Mutating a minibinder against an SH3 domain-containing protein

The target is an SH3 domain-containing protein, shown here by this sequence: MSTMYEDVDIENPDGVSGDGNDICDGLIGVVVNCLSLNIREKASVDSDVIAEAKALDELKIDMVNSNDDWYAVCTVAGIEGFCMKKFIAVRK

The starting binder is: SMREAAKRKFYSIYDEAKKALKQGDKKKAEILMDLLIKAYKEGKEYLDNEDLLKAESIVQEVLLSD

Backbone model:
Amino acid sequence: MSTMYEDVDIENPDGVSGDGNDICDGLIGVVVNCLSLNIREKASVDSDVIAEAKALDELKIDMVNSNDDWYAVCTVAGIEGFCMKKFIAVRK
Amino acid sequence: SMREAAKRKFYSIYDEAKKALKQGDKKKAEILMDLLIKAYKEGKEYLDNEDLLKAESIVQEVLLSD
């Protein structure tokens, strides 16, 4: 019954983990061409807006869940959602 | 005035970033882009939307270059 605690959080380790690989493993993009950018629950203009980013903010981009026109992103507040690629300039 | 100081700092960095872009020095341009973003955010109370457009143009030139 030890779920461990919450999981030991980690997964019981083997010691290597922890770290490296989580949801934050994507590229960084900068918001451009708008004063405020909607972050939506789904990759669609019909989906609800669940957060906003401001011009020149950085967002983490999950390239795996992105599609042709939308980046899947994570805000600094930890909100995951989607925004249009045209408003993001991706850092290398 | 603080507004004049914020604009002077911002545009000093902006001018250097444009110069680096003309020289093709991508590493310097990216460093200056980051400084420009920081200067805009720190001086936001005194800077205008026109200043924001200038920062965005630098970001686009640096990050979308070819």

All structures and outcomes below are computed predictions, and none has been checked in the lab.

Q: Binder D34, on helix 2, forms a salt bridge with target R91 but also lies near the like-charged target E58. What does D34→Y do?

A: It is predicted to leave binding about the same. Tyrosine rests against target E58, perhaps making up for the lost salt bridge with added contact and less repulsion. The starting design remains the baseline.

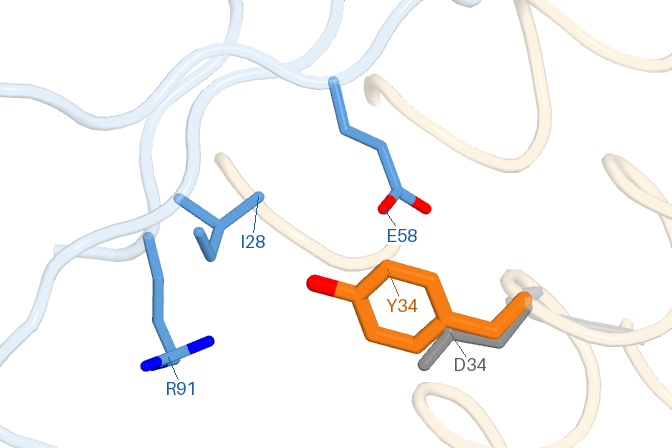
D34→Y beside target I28, E58 and R91, with the old side chain in gray, the new one in orange and target residues in blue. The close-ups each come from a single predicted structure, whose polar contacts are dashed; the text counts only contacts that most of the models share.

Q: What about D34→E, which keeps the charge that pairs with target R91 on a longer side chain?

A: This is predicted to destabilize the complex severely, and it is dropped. The variant has no reliable bound arrangement. Since the bulkier tyrosine is tolerated, size alone is an unlikely cause; the charge may be poorly placed.

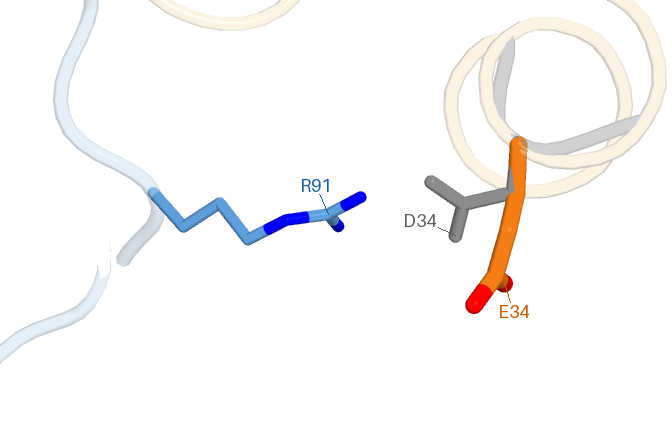
D34→E, overlaid on the baseline pose with target R91.

Q: Binder L53, on helix 3, makes no lasting contact with the target. Does L53→S matter?

A: The mutation is computed to be roughly neutral, and the baseline stands. Serine also stays clear of the target.

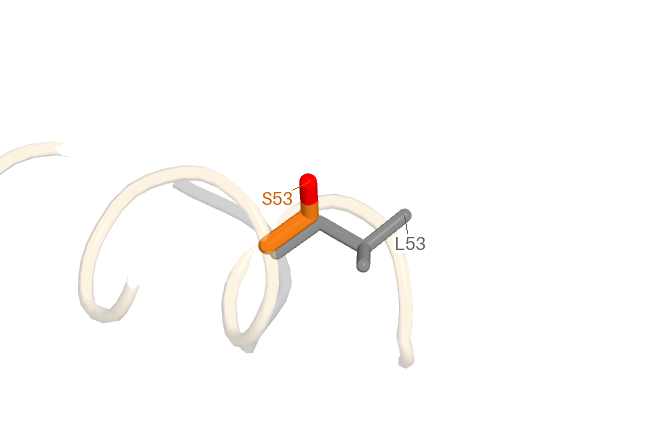
L53→S, with no target residue close enough to show.

Q: Binder N49, on the same helix, just grazes target L35. How does N49→S fare?

A: Predicted binding hardly changes, so N49 stays. Serine loses the faint contact, which probably contributes little.

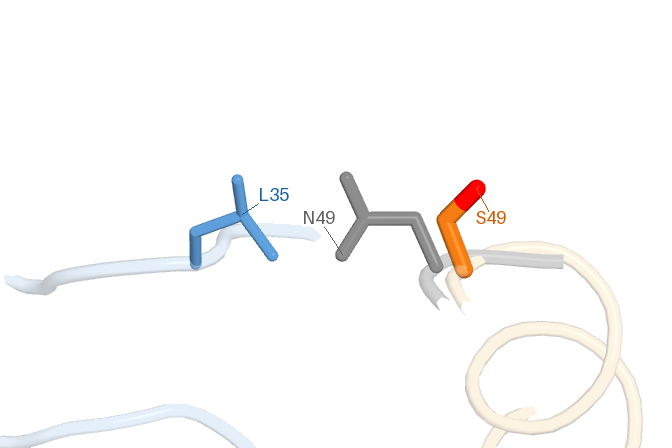
N49→S near target L35.

Q: Binder L63, late in helix 3, sits against target V30, A89 and R91. What happens with L63→K?

A: It is predicted to impair binding greatly and is not kept. No dependable pose emerges. A likely reason is that lysine brings a charge to a largely nonpolar patch, where shedding its water is costly.

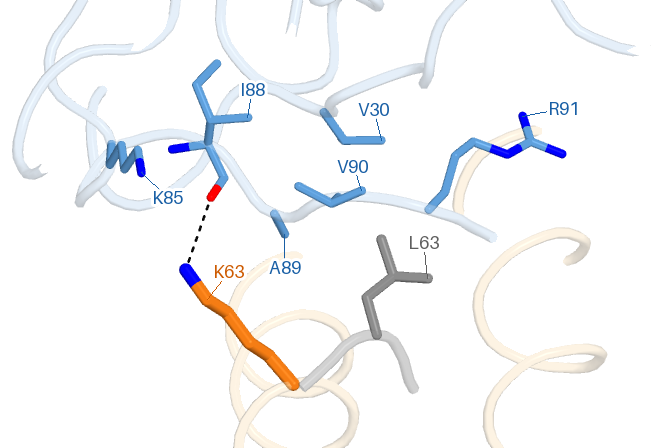
L63→K among target residues including V30, A89, V90 and R91.

Q: Binder E56, midway along helix 3, touches target V32 and hydrogen-bonds to the backbone of target N33. What comes of E56→M?

A: This mutation is predicted to stabilize the complex, and the variant becomes the baseline. Methionine gives up the hydrogen bond but lies across target V32, C34, A55 and L56. Its flexible, nonpolar chain probably covers this hydrophobic surface better than a carboxylate can. Elsewhere, binder D34 is no longer close to target E58, and binder K41 loses its salt bridge to target D57.

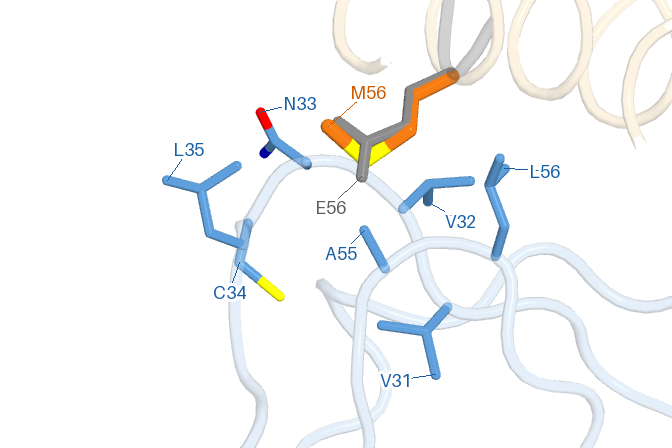
E56→M with target V31 through L35, A55 and L56.

Q: Binder M33, on helix 2, brushes target R91, while D66 at the binder's tail has no steady partner. What do M33→E and D66→Y do together?

A: The pair is computed to be highly unfavorable and is discarded. E33 gains a salt bridge to target R91, and Y66 finds no lasting contact. These contacts do not explain the loss, and this variant cannot separate the two mutations.

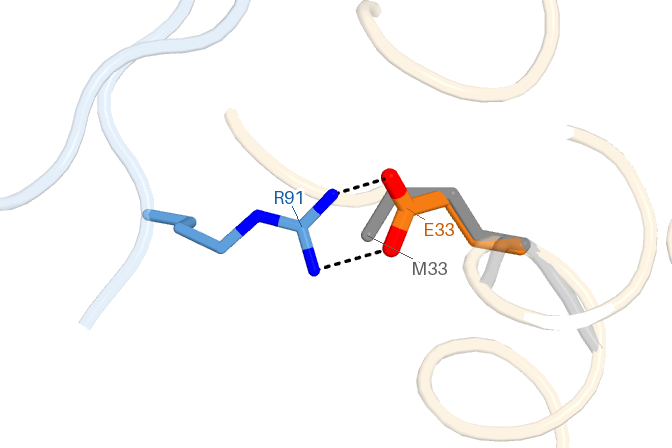
M33→E beside target R91.

Q: Binder Q60, on helix 3, leans on target V32. What is the effect of Q60→I?

A: The predicted stability of the complex is about the same, so the baseline holds. Isoleucine meets the same valine, and the salt bridge from binder K41 to target D57 returns. Either side chain seems able to supply the contact.

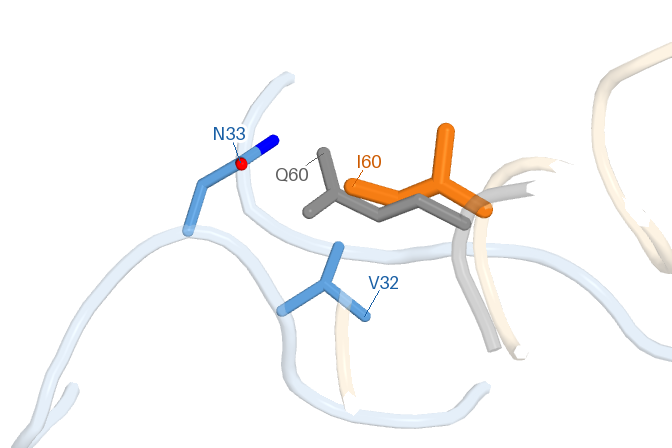
Q60→I next to target V32 and N33.

Q: In this baseline, binder D34 still pairs with target R91. How does D34→L turn out?

A: It is predicted to impair binding, and aspartate stays. Leucine lies against target R91 without a salt bridge, and the binder shifts. Losing the charge pair may contribute, though tyrosine lost it without penalty in the starting design.

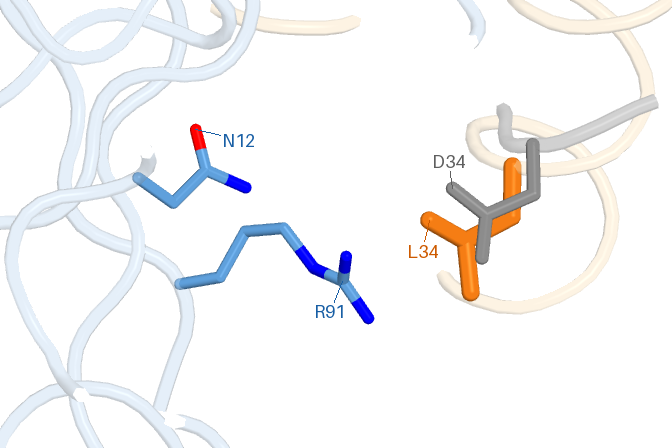
D34→L with target N12 and R91.

Q: Binder I31, on helix 2, has no consistent contact with the target. What does I31→V change?

A: Very little: it is computed to be neutral and is not adopted. The smaller valine is likewise out of contact.

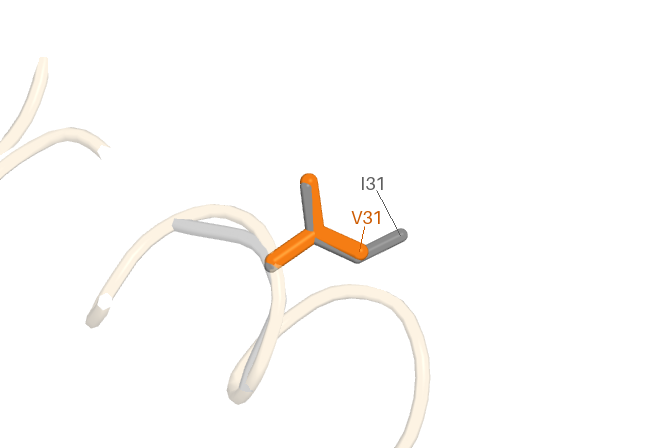
I31→V, with no target residue near enough to draw.

Q: Neither E45 nor Y46, on the binder's helix 2, engages the target. What follows from E45→F with Y46→A?

A: Binding is predicted to stay much as it is, and so does the baseline. Neither new residue reaches the target, but the pose moves: binder L52 picks up target L35, and target L56 gains binder V59 while losing binder I37. These changes may offset one another.

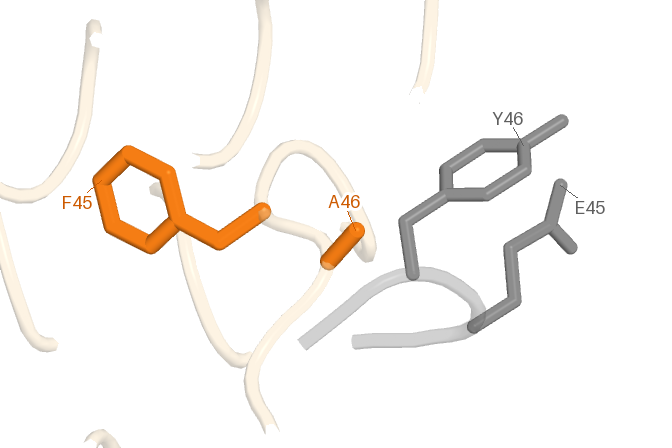
E45→F and Y46→A, with no target residue in drawing range.

Q: Binder V59, on helix 3, nestles against target V30 and V32, whereas binder I31 is off the interface. What about I31→M plus V59→R?

A: The variant is predicted to destabilize the complex sharply and is set aside. It cannot be placed on the target with confidence. A long, charged arginine facing two valines is the likelier culprit, although neither mutation is tested alone.

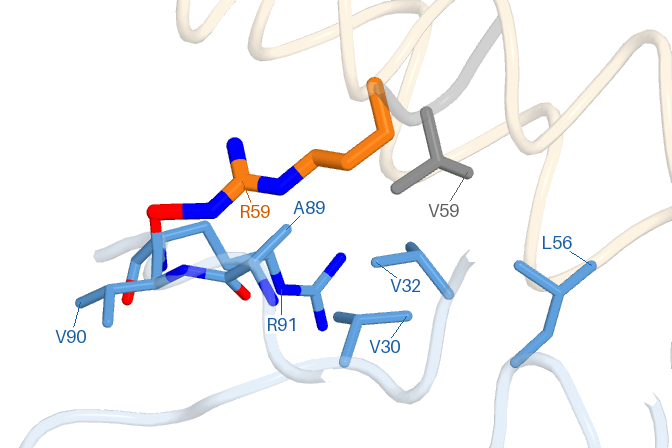
V59→R among target V30, V32, L56 and A89 through R91.

Q: What if binder I31, which lacks a target partner, takes on a charge through I31→K?

A: No real change in binding is predicted, and isoleucine is retained. Lysine makes no stable contact either, which fits a position with little role in the interface.

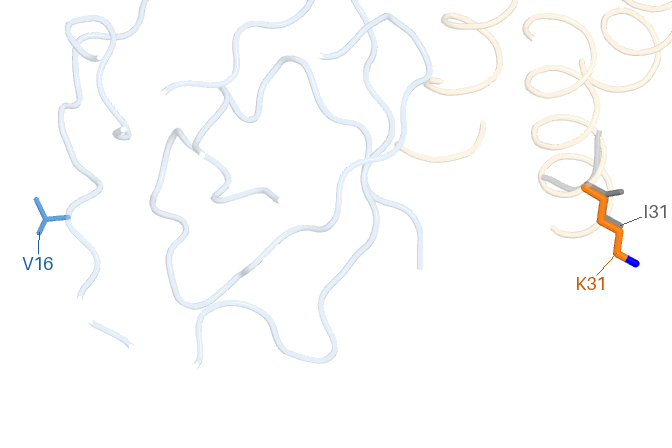
I31→K with target V16.

Q: Binder K38 and E42, on helix 2, have no regular contact with the target. How do K38→R and E42→D perform?

A: Together they are computed to be about neutral, leaving the baseline in place. Both keep their charge, and neither gains a partner.

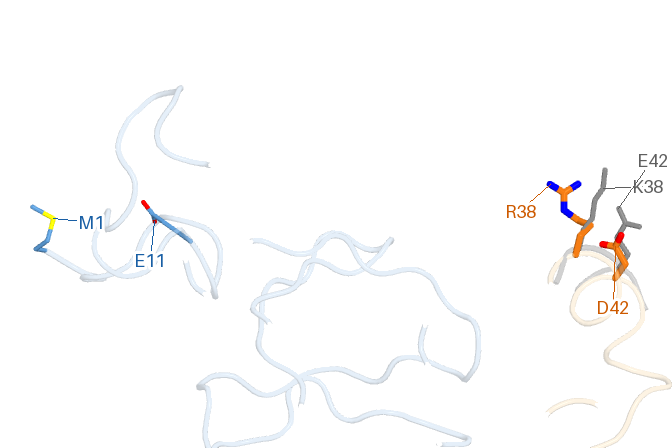
K38→R and E42→D with target M1 and E11.

Q: Binder K44, also on helix 2, holds no persistent contact with the target. Does K44→Q make a difference?

A: The complex is predicted to be about as stable as before, and the mutation is not carried forward. Glutamine forms no lasting contact, suggesting that binding does not depend on this charge.

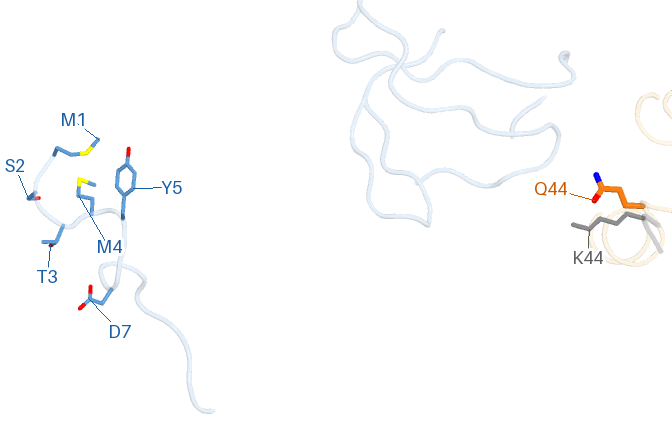
K44→Q with target M1 through Y5 and D7.

Q: Binder M33 makes only glancing contact with target R91. What does M33→Q do by itself?

A: It is computed to be strongly unfavorable, so methionine remains. Glutamine touches target R91 just as lightly, leaving the result unexplained by contacts. Both variants with a polar residue here fare badly, so methionine may help support the binder's own fold.

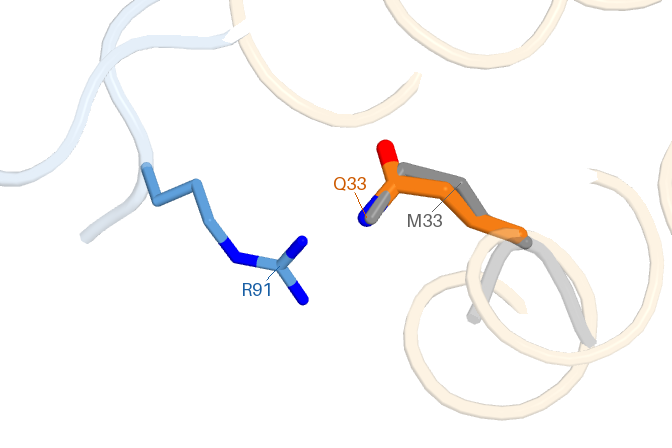
M33→Q near target R91.

Q: On helix 3, binder L64 touches target A89, while binder L53 has no steady contact. What results from combining L53→S and L64→E?

A: The combination is predicted to improve binding, and both mutations enter the baseline. E64 still rests on target A89 and S53 stays out of contact, so their contacts offer no clear cause. Polar residues may suit these probably exposed sites. L53→S alone was neutral in the starting design, which hints at a role for L64→E without isolating it.

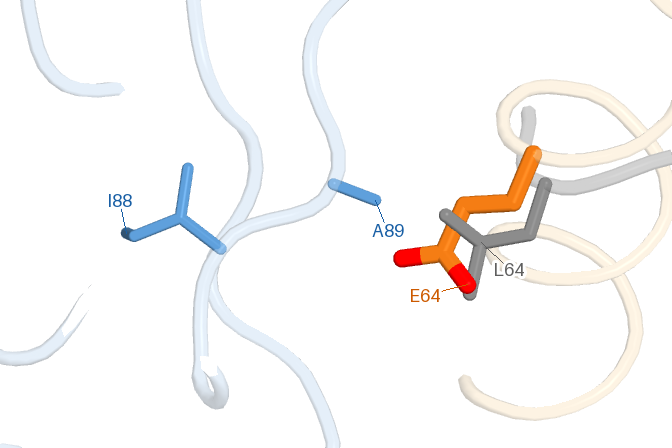
L64→E beside target I88 and A89.

Q: Binder V59 contacts target V30 and V32, and binder L63 now lies along target A89, V90 and R91. What happens with V59→L and L63→Q?

A: This variant is predicted to impair binding severely and is rejected. No trustworthy pose is found. Leucine may crowd the target's valines, glutamine may be too polar for its patch, or both.

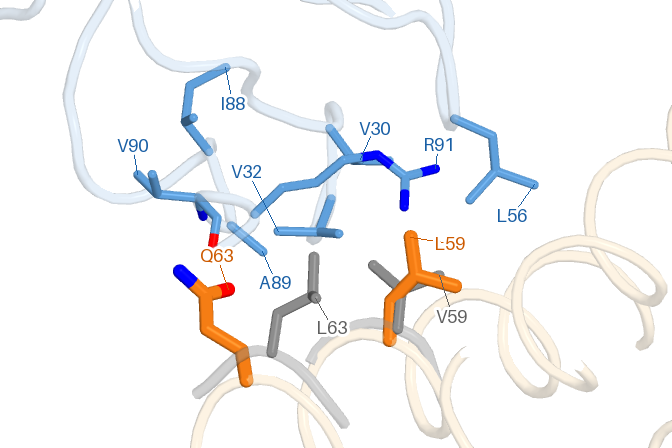
V59→L and L63→Q, overlaid on the baseline pose with target V30, V32, L56 and I88 through R91.

The best design carries L53→S, E56→M and L64→E. Together they are predicted to improve binding greatly over the start, with a confidently modelled interface. Its sequence is: SMREAAKRKFYSIYDEAKKALKQGDKKKAEILMDLLIKAYKEGKEYLDNEDLSKAMSIVQEVLESD

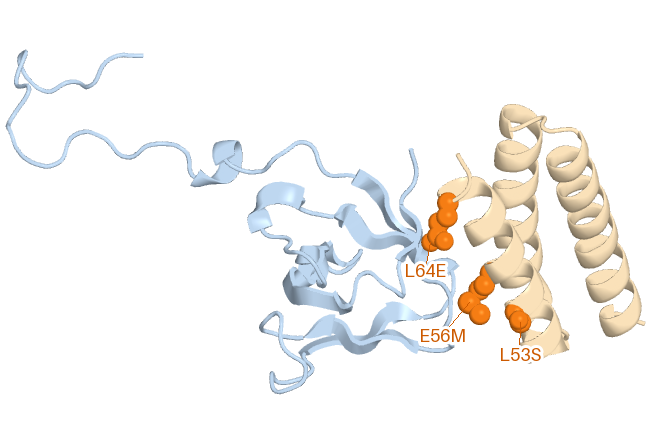
The final complex, with the target in pale blue, the binder in pale orange and side chains that differ from the start as orange spheres.

The predictions favor a binder that covers the target's hydrophobic surface with nonpolar side chains. The clearest case is binder M56, spanning target V32, C34, A55 and L56. Along the same helix, a compact valine at binder position 59 meets target V30 and V32, and a leucine at 63 meets target A89 through R91. Binder I37, Y40, K41 and L52 surround target L56, with K41 also hydrogen-bonding to its backbone, although none of these four is varied.

Around that core, the favored design is mostly polar. Binder E30 and D34 pair with target R91, binder D66 pairs with target K92, and binder E64 rests on target A89. Binder position 60 accepts glutamine or isoleucine, while position 34 does better with aspartate or tyrosine than with glutamate or leucine.

The predictions argue against lysine at binder position 63 and against a polar replacement for binder M33. Less certainly, because the mutations come in pairs, they also argue against larger residues at 59 and glutamine at 63.